Designing a minibinder against a Romboutsia HTH domain-containing protein

The target is a helix-turn-helix (HTH) domain-containing protein from Romboutsia, and the sequence used here may represent just one domain of it.

Target sequence: MIDDERFLFKKDEEIAISFLEKLYYFIEEYKFSLETISRLTRIDLKKLNEFYYNSGKLHYDELSLIKKVVVLPFENVFEIAEHNYVHVIEIQKELNNLKKLNSLKGELS

The starting binder has 70 residues and three helices: SSLSEEEAELFIEAAERVLRRRYGIESFSPELREIARDLVLNAAKSESDEDDRLRAILRALHFPVTFAAQ

Computed backbone of the complex, before any changes:
């Protein structure tokens, strides 16, 4: 790792931004947690927290892993989600139905 | 203002009902379900107003439902 200082990058450096731009949007707009990213990538959560919130660094291989495991699989979903909110309306309807059913169950028991 | 475990499970079941109705998909995979649950809990923490919190959670769930549907 010390020999690899040339391959360590902070969040605000151009190479990290170009790899992870959509991920930063996911975190900020869709509330993706760093815990979720850690779970998917197996990168240590403390390391991700230092990278995203502080001046911590990730290795190029870790940036590449995040891109391959998180960003690329969700890329089409991100584009669809930004332009189509149909599921928001339908999930709300199903939630209201479930709350109604749970209230009735409570009354009968 | 935190979301109860019971409320979180209702959100997840509501999303799974949409998967079944629209796409014929029975449920999230176990891994995607964990992601969806994390998104719900994290979105709930991001807003203090009850209506804003609901909107944030629903928007957050739109993502894993869309993912499962493709």

The site is mostly helical. Target Phe26, Tyr30, Phe32, Phe74 and Val77 form a largely aromatic patch, while Val88, Ile91, Leu95 and Leu98 form a hydrophobic stripe along one helix. Nearby are the target's His87 and its charged Glu29, Lys31, Arg39, Glu90 and Glu94. All structures and outcomes here come from computation, not from measurement. Each design applies mutations to the working design, meaning the best binder so far.

Design 1. A14V/R21N/R22S alters binder helix 1, where Ala14 touches target Glu94 and Leu95, and Arg21 and Arg22 form salt bridges with target Glu94 and Glu90, respectively. The combination is predicted to diminish binding. No reliable binding arrangement emerges, perhaps because two positive charges facing an acidic surface are gone.

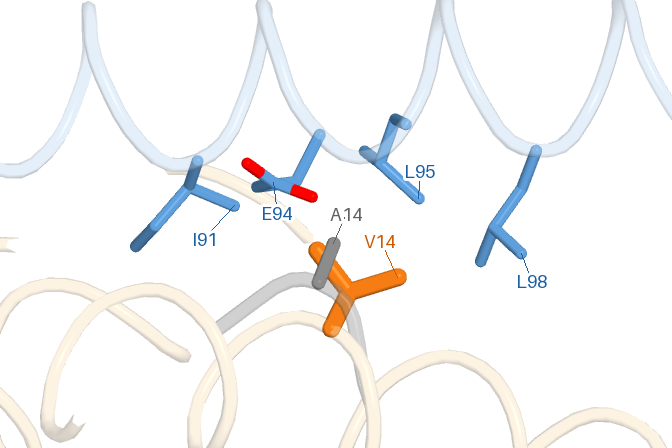
A14V near target Ile91, Glu94 and Leu95, with the old side chain gray, the new one orange and target residues blue. Dashes in these pictures mark polar contacts in a single prediction; the text follows the consensus of the predictions, so the two can differ.

Design 2. F11Y/L39N/H62N changes each helix. Binder Phe11 rests on target Leu95, Leu39 on target Phe32, and His62 hydrogen-bonds to target His87 and the Asn84 backbone. The result is a predicted gain, and this becomes the working design. Tyr11 keeps the Leu95 contact, Asn39 bonds to the target's Tyr30 backbone, and Asn62 adds a bond to its Ala81 backbone. Short amides suit exposed backbone groups, which may explain the gain, though no mutation is isolated.

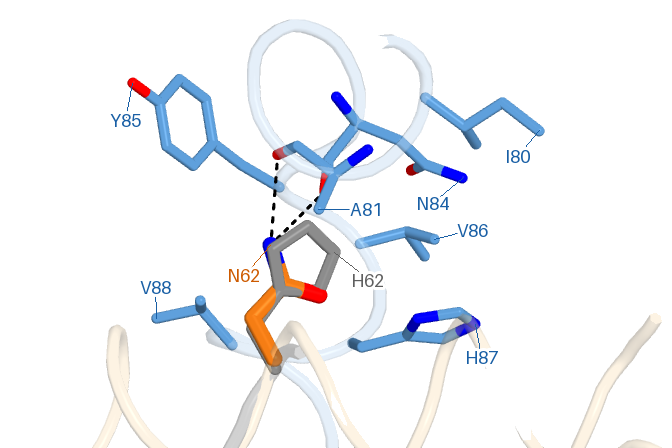
H62N beside target Ala81, Asn84, His87 and Val88.

Design 3. N42E/F67Q replaces binder Asn42, which hydrogen-bonds to the target's Lys31 backbone, and Phe67, which lies against target Phe74 and Val77. The calculation strongly disfavors the pair and cannot place the binder with confidence. Disturbing the backbone bond or putting a polar group on a hydrophobic surface could be responsible.

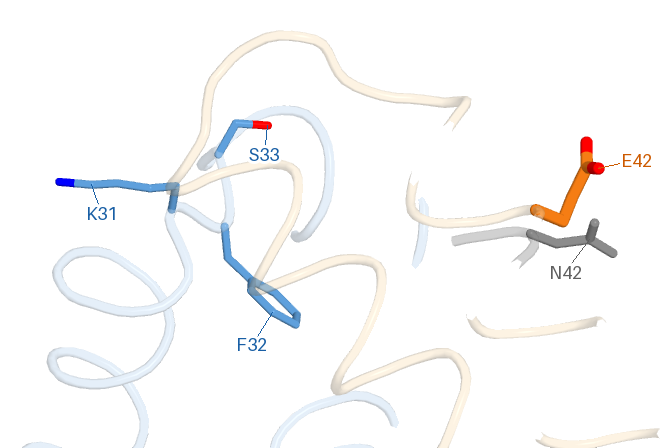
N42E near target Lys31, Phe32 and Ser33.

Design 4. In N39E/R59W, the binder gives up Asn39, bonded to the target's Tyr30 backbone, and Arg59, paired with target Glu29 and Glu82. A large predicted loss follows, with no dependable model of the complex. Adding an acid while removing a positive charge probably suits this acidic neighborhood poorly.

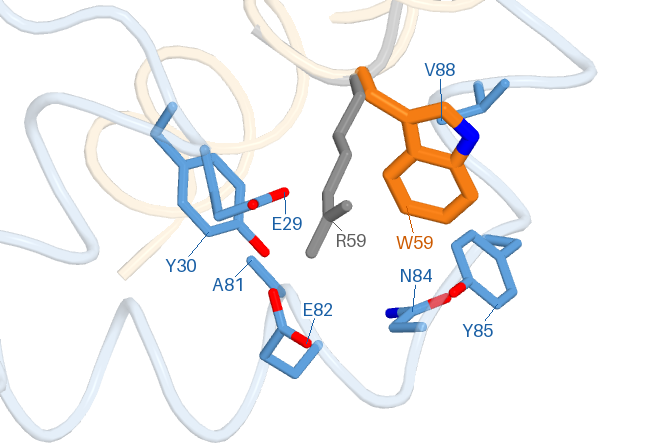
R59W laid onto the earlier design's pose, near target Glu29, Tyr30 and Glu82.

Design 5. Y23F/N42S changes two hydrogen-bonding residues: binder Tyr23, partnered with target His87, and Asn42, partnered with the target's Lys31 backbone. The predicted effect is negative. Phe23 still touches His87 but has no hydroxyl, and the shorter Ser42 contacts target Ser33 instead. Both bonds disappear, as does one between binder Arg59 and target Tyr25, plausibly explaining the decline.

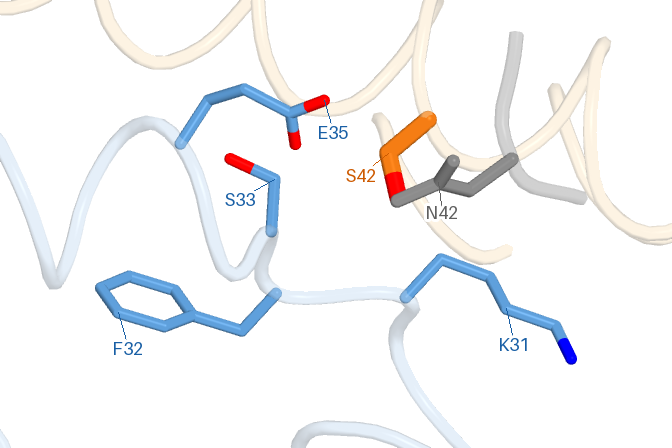
N42S with target Lys31, Phe32, Ser33 and Glu35.

Design 6. R17H/R59L/F63W replaces binder Arg17 and Arg59, whose partners include target Glu94 and Glu29, along with Phe63, which sits in the target's aromatic patch. This is expected to reduce affinity sharply. The binder's position becomes uncertain, and either lost salt bridges or an oversized ring could be the cause.

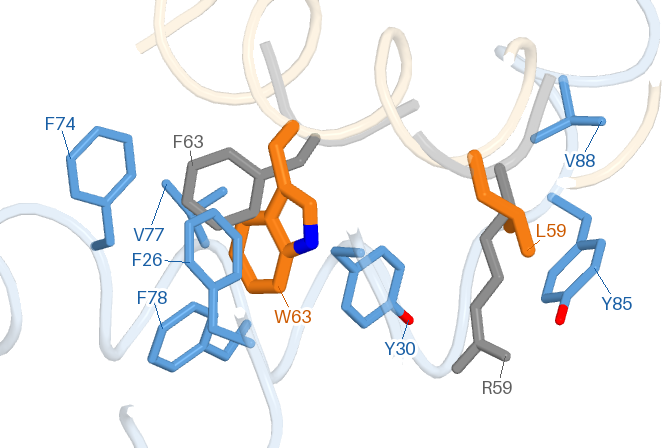
F63W and R59L among target Phe26, Tyr30, Phe74, Phe78 and Tyr85.

Design 7. R17K/L61V makes two conservative swaps, at binder Arg17, salt-bridged to target Glu94, and Leu61, resting on target Ile91. The calculation disfavors them. Both new residues keep their neighbors, but Lys17 forms no salt bridge, and binder Asn62 loses its bond to target Asn84. Shorter side chains may loosen the fit even when their chemistry is similar.

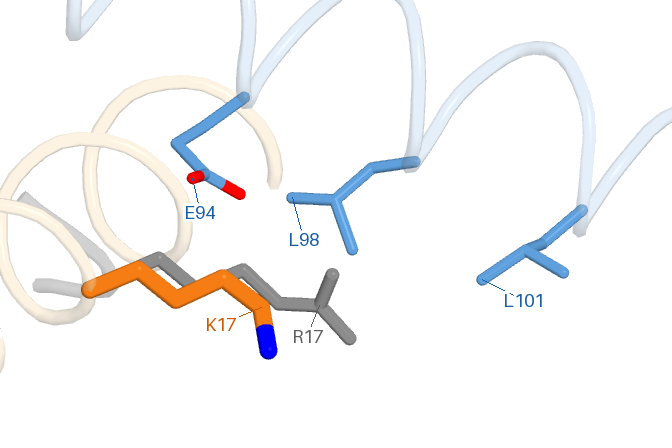
R17K beside target Glu94, Leu98 and Leu101.

Design 8. L10D/A43S/F63E changes binder Leu10, against target Leu95 and Leu98, Ala43, against target Lys31, and Phe63, in the aromatic patch. The predicted effect is strongly negative, and no trustworthy complex results. A likely reason is the cost of stripping water from two acids to place them on hydrophobic surfaces.

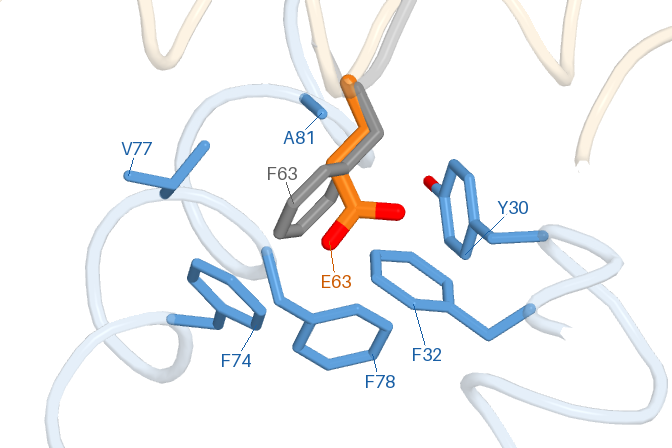
F63E laid onto the earlier design's pose, among target Tyr30, Phe32, Phe74 and Phe78.

Design 9. R22K/T66Y replaces binder Arg22, paired with target Glu90, and Thr66, which touches target Val77, Ile80 and Ala81 and hydrogen-bonds to His87. Together they are predicted to diminish binding greatly. The interface is left unresolved. Tyrosine may be too bulky for threonine's place, although the lysine could contribute.

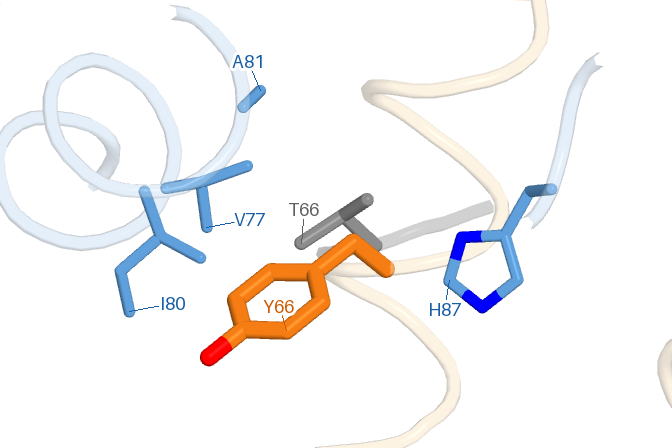
T66Y near target Val77, Ile80, Ala81 and His87.

Design 10. A14E/E34Q/F63W alters binder Ala14, next to target Glu94, Glu34, paired with target Arg39, and Phe63 in the aromatic patch. The outcome is a large predicted loss. Without a credible complex to inspect, repulsion from Glu94, a missing salt bridge and crowding by tryptophan all remain possible causes.

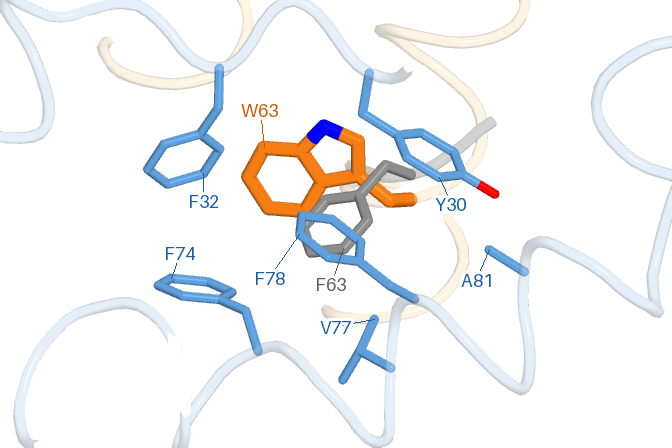
F63W among target Tyr30, Phe32, Phe74, Val77 and Phe78.

Design 11. V18L/F63M/V65L exchanges hydrophobic residues: binder Val18 touches target Glu90 and Ile91, Phe63 the aromatic patch, and Val65 target His87. Predicted binding is essentially unchanged, so the working design stays. Met63 occupies the patch, Leu18 trades Ile91 for His87, and Leu65 reaches Ile91. Flexible methionine seems an acceptable substitute for the ring, though gains and losses may cancel.

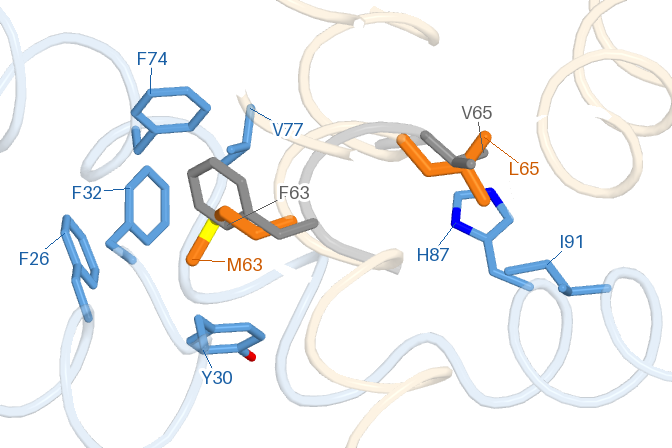
F63M and V65L with target Phe26, Tyr30, Phe74, His87 and Ile91.

Design 12. A60V/T66I changes binder Ala60, beside target Lys31, and Thr66, which lies on target Val77, Ile80 and Ala81 while bonding to His87. The pair is predicted to boost binding and is carried forward. Val60 contacts target Tyr30, and Ile66 keeps its nonpolar neighbors without the hydrogen bond. Extra hydrophobic burial from either mutation may outweigh that bond.

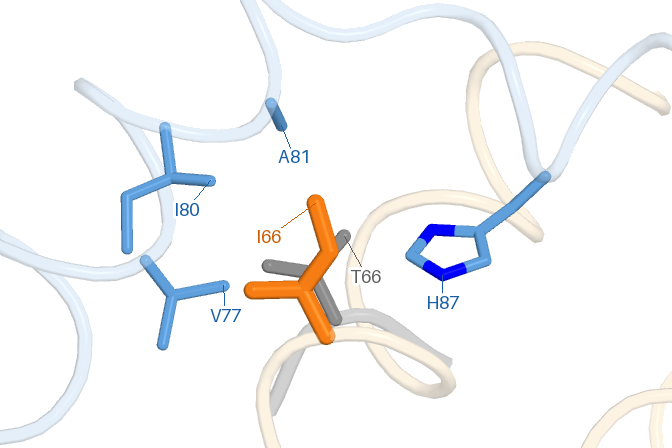
T66I beside target Val77, Ile80, Ala81 and His87.

Design 13. R17H/L58D replaces binder Arg17, the partner of target Glu94, and Leu58, nestled against target Val88, Ile91 and Gln92. It is heavily disfavored by the calculation, which finds no convincing placement. Aspartate probably fits the hydrophobic stripe poorly, and mostly neutral histidine is unlikely to preserve the salt bridge.

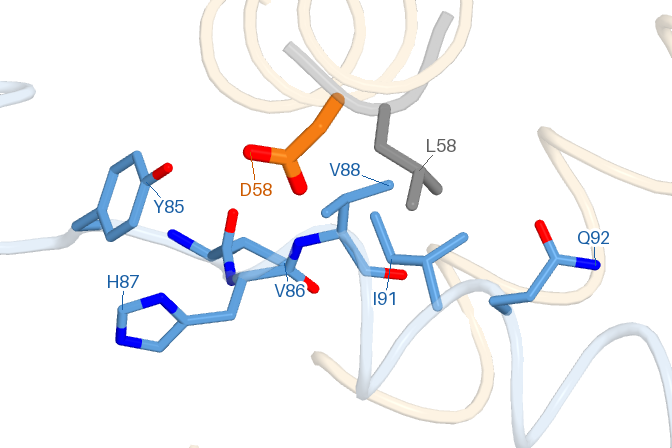
L58D near target Val88, Ile91 and Gln92.

Design 14. R17K/I66E changes binder Arg17, paired with target Glu94, and Ile66, on target Val77, Ile80 and Ala81. These mutations are expected to reduce affinity. Glu66 gains hydrogen bonds to target Asn84 and His87, while Lys17 again lacks the salt bridge. The new bonds apparently cannot repay that loss, the cost of a charge among nonpolar residues, or both.

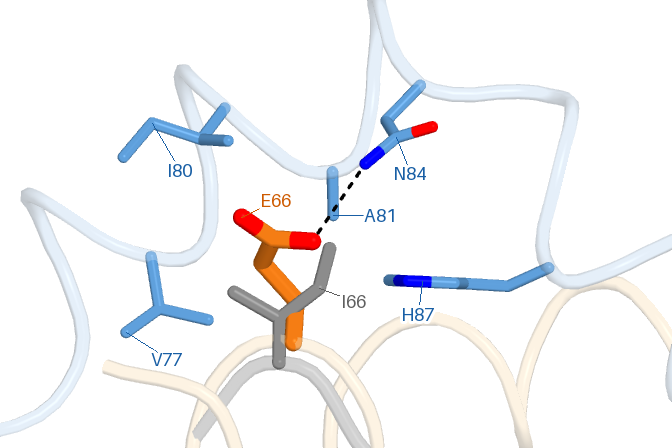
I66E with target Val77, Ile80, Asn84 and His87.

Design 15. In R59K/F67W, the outgoing binder Arg59 contacts target Tyr25, Glu29, Tyr30 and Glu82, and Phe67 covers target Phe74 and Val77. The predicted effect is positive, and both mutations join the working design. Lys59 retains only the Glu29 salt bridge and the Tyr30 contact, while Trp67 extends to target Pro73. The broader ring may supply the benefit, but it is not tested alone.

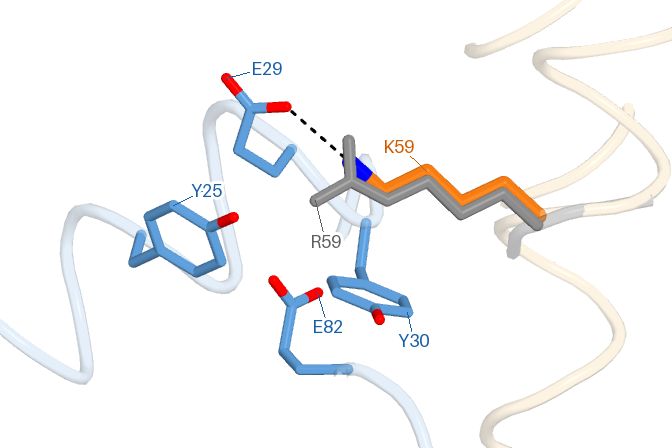
R59K near target Tyr25, Glu29, Tyr30 and Glu82.

Design 16. A15V/R17I puts branched side chains at binder Ala15, touching target Ile91, and Arg17, touching target Glu94 and Leu98. The predicted loss is large. Those contacts persist, but the Glu94 salt bridge vanishes and binder Asn39 leaves target Phe32. The missing charge may matter, as may the lower helix propensity of valine and isoleucine; contacts alone hardly explain the size.

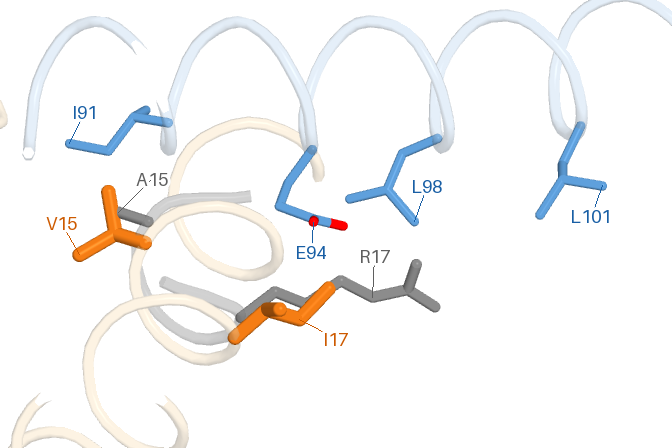
R17I and A15V beside target Ile91, Glu94 and Leu98.

Design 17. N62E/I66Y replaces binder Asn62, bonded to target His87 and the Ala81 and Asn84 backbones, and Ile66, on target Val77, Ile80 and Ala81. This is expected to reduce affinity substantially. Glu62 shifts its backbone bonds to target Val86, His87 and Val88, and Tyr66 leaves Val77. Partly burying a charge or accommodating the ring may cost more than the new contacts return.

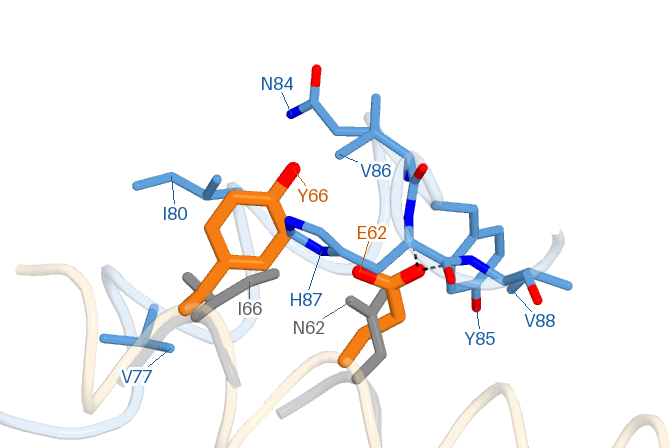
N62E and I66Y among target Val77, Ile80, Asn84, His87 and Val88.

Design 18. Y23R/E31T changes binder Tyr23, hydrogen-bonded to target His87, and binder Glu31, which has no lasting target contact. The calculation disfavors this design. Neither new residue engages the target consistently, so losing the His87 interaction is the likelier explanation.

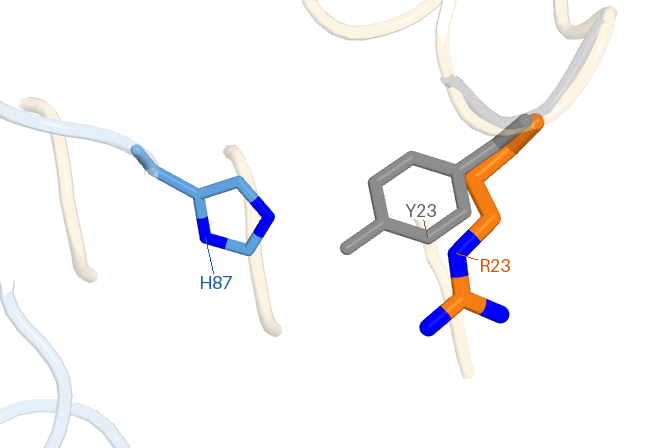
Y23R beside target His87.

Design 19. E34K/A43K/F63Y alters binder Glu34 and Ala43, which now only graze target Arg39 and Lys31, and Phe63 in the aromatic patch. The set is predicted to diminish binding markedly, leaving the geometry of the complex in doubt. The lysines may be repelled by their positive neighbors, and tyrosine's hydroxyl may be hard to bury.

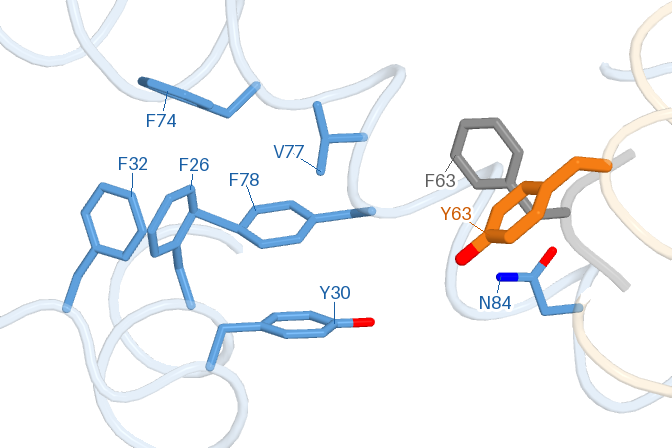
F63Y among target Phe26, Tyr30, Phe32, Phe74 and Val77.

The best binder overall is design 15, which carries F11Y/L39N/R59K/A60V/H62N/T66I/F67W from designs 2, 12 and 15. Together these mutations are expected to enhance affinity greatly over the start, and the interface is modelled with confidence.

Final sequence: SSLSEEEAELYIEAAERVLRRRYGIESFSPELREIARDNVLNAAKSESDEDDRLRAILKVLNFPVIWAAQ

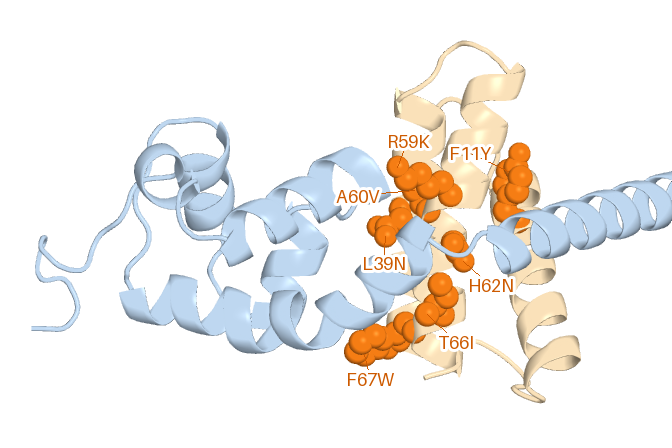
The final complex, with the target pale blue, the binder pale orange and side chains that differ from the start as orange spheres.

The predictions favor a binder whose third helix covers the target's hydrophobic surfaces with well-sized nonpolar side chains. Binder Leu58 and Leu61 meet target Ile91, Val60 meets target Tyr30, and Ile66 and Trp67 share target Val77. Binder position 63 suits phenylalanine, with methionine apparently tolerated. Every design with tryptophan, tyrosine or glutamate there, or tyrosine at 66, shows a large predicted loss.

Around this core, the calculation favors specific polar partners. Asparagines at binder positions 39, 42 and 62 bond to the target backbone, and binder Tyr23 bonds to target His87. Arginines at binder positions 17, 21 and 22 complement target Glu94 and Glu90, and a positive residue at 59 complements target Glu29.

The predictions argue against acids on the hydrophobic surfaces, glutamate in place of those asparagines, and replacing binder Arg17, even with lysine. Because every design changes several residues, these preferences are inferred from combinations and are firmest where the pattern recurs.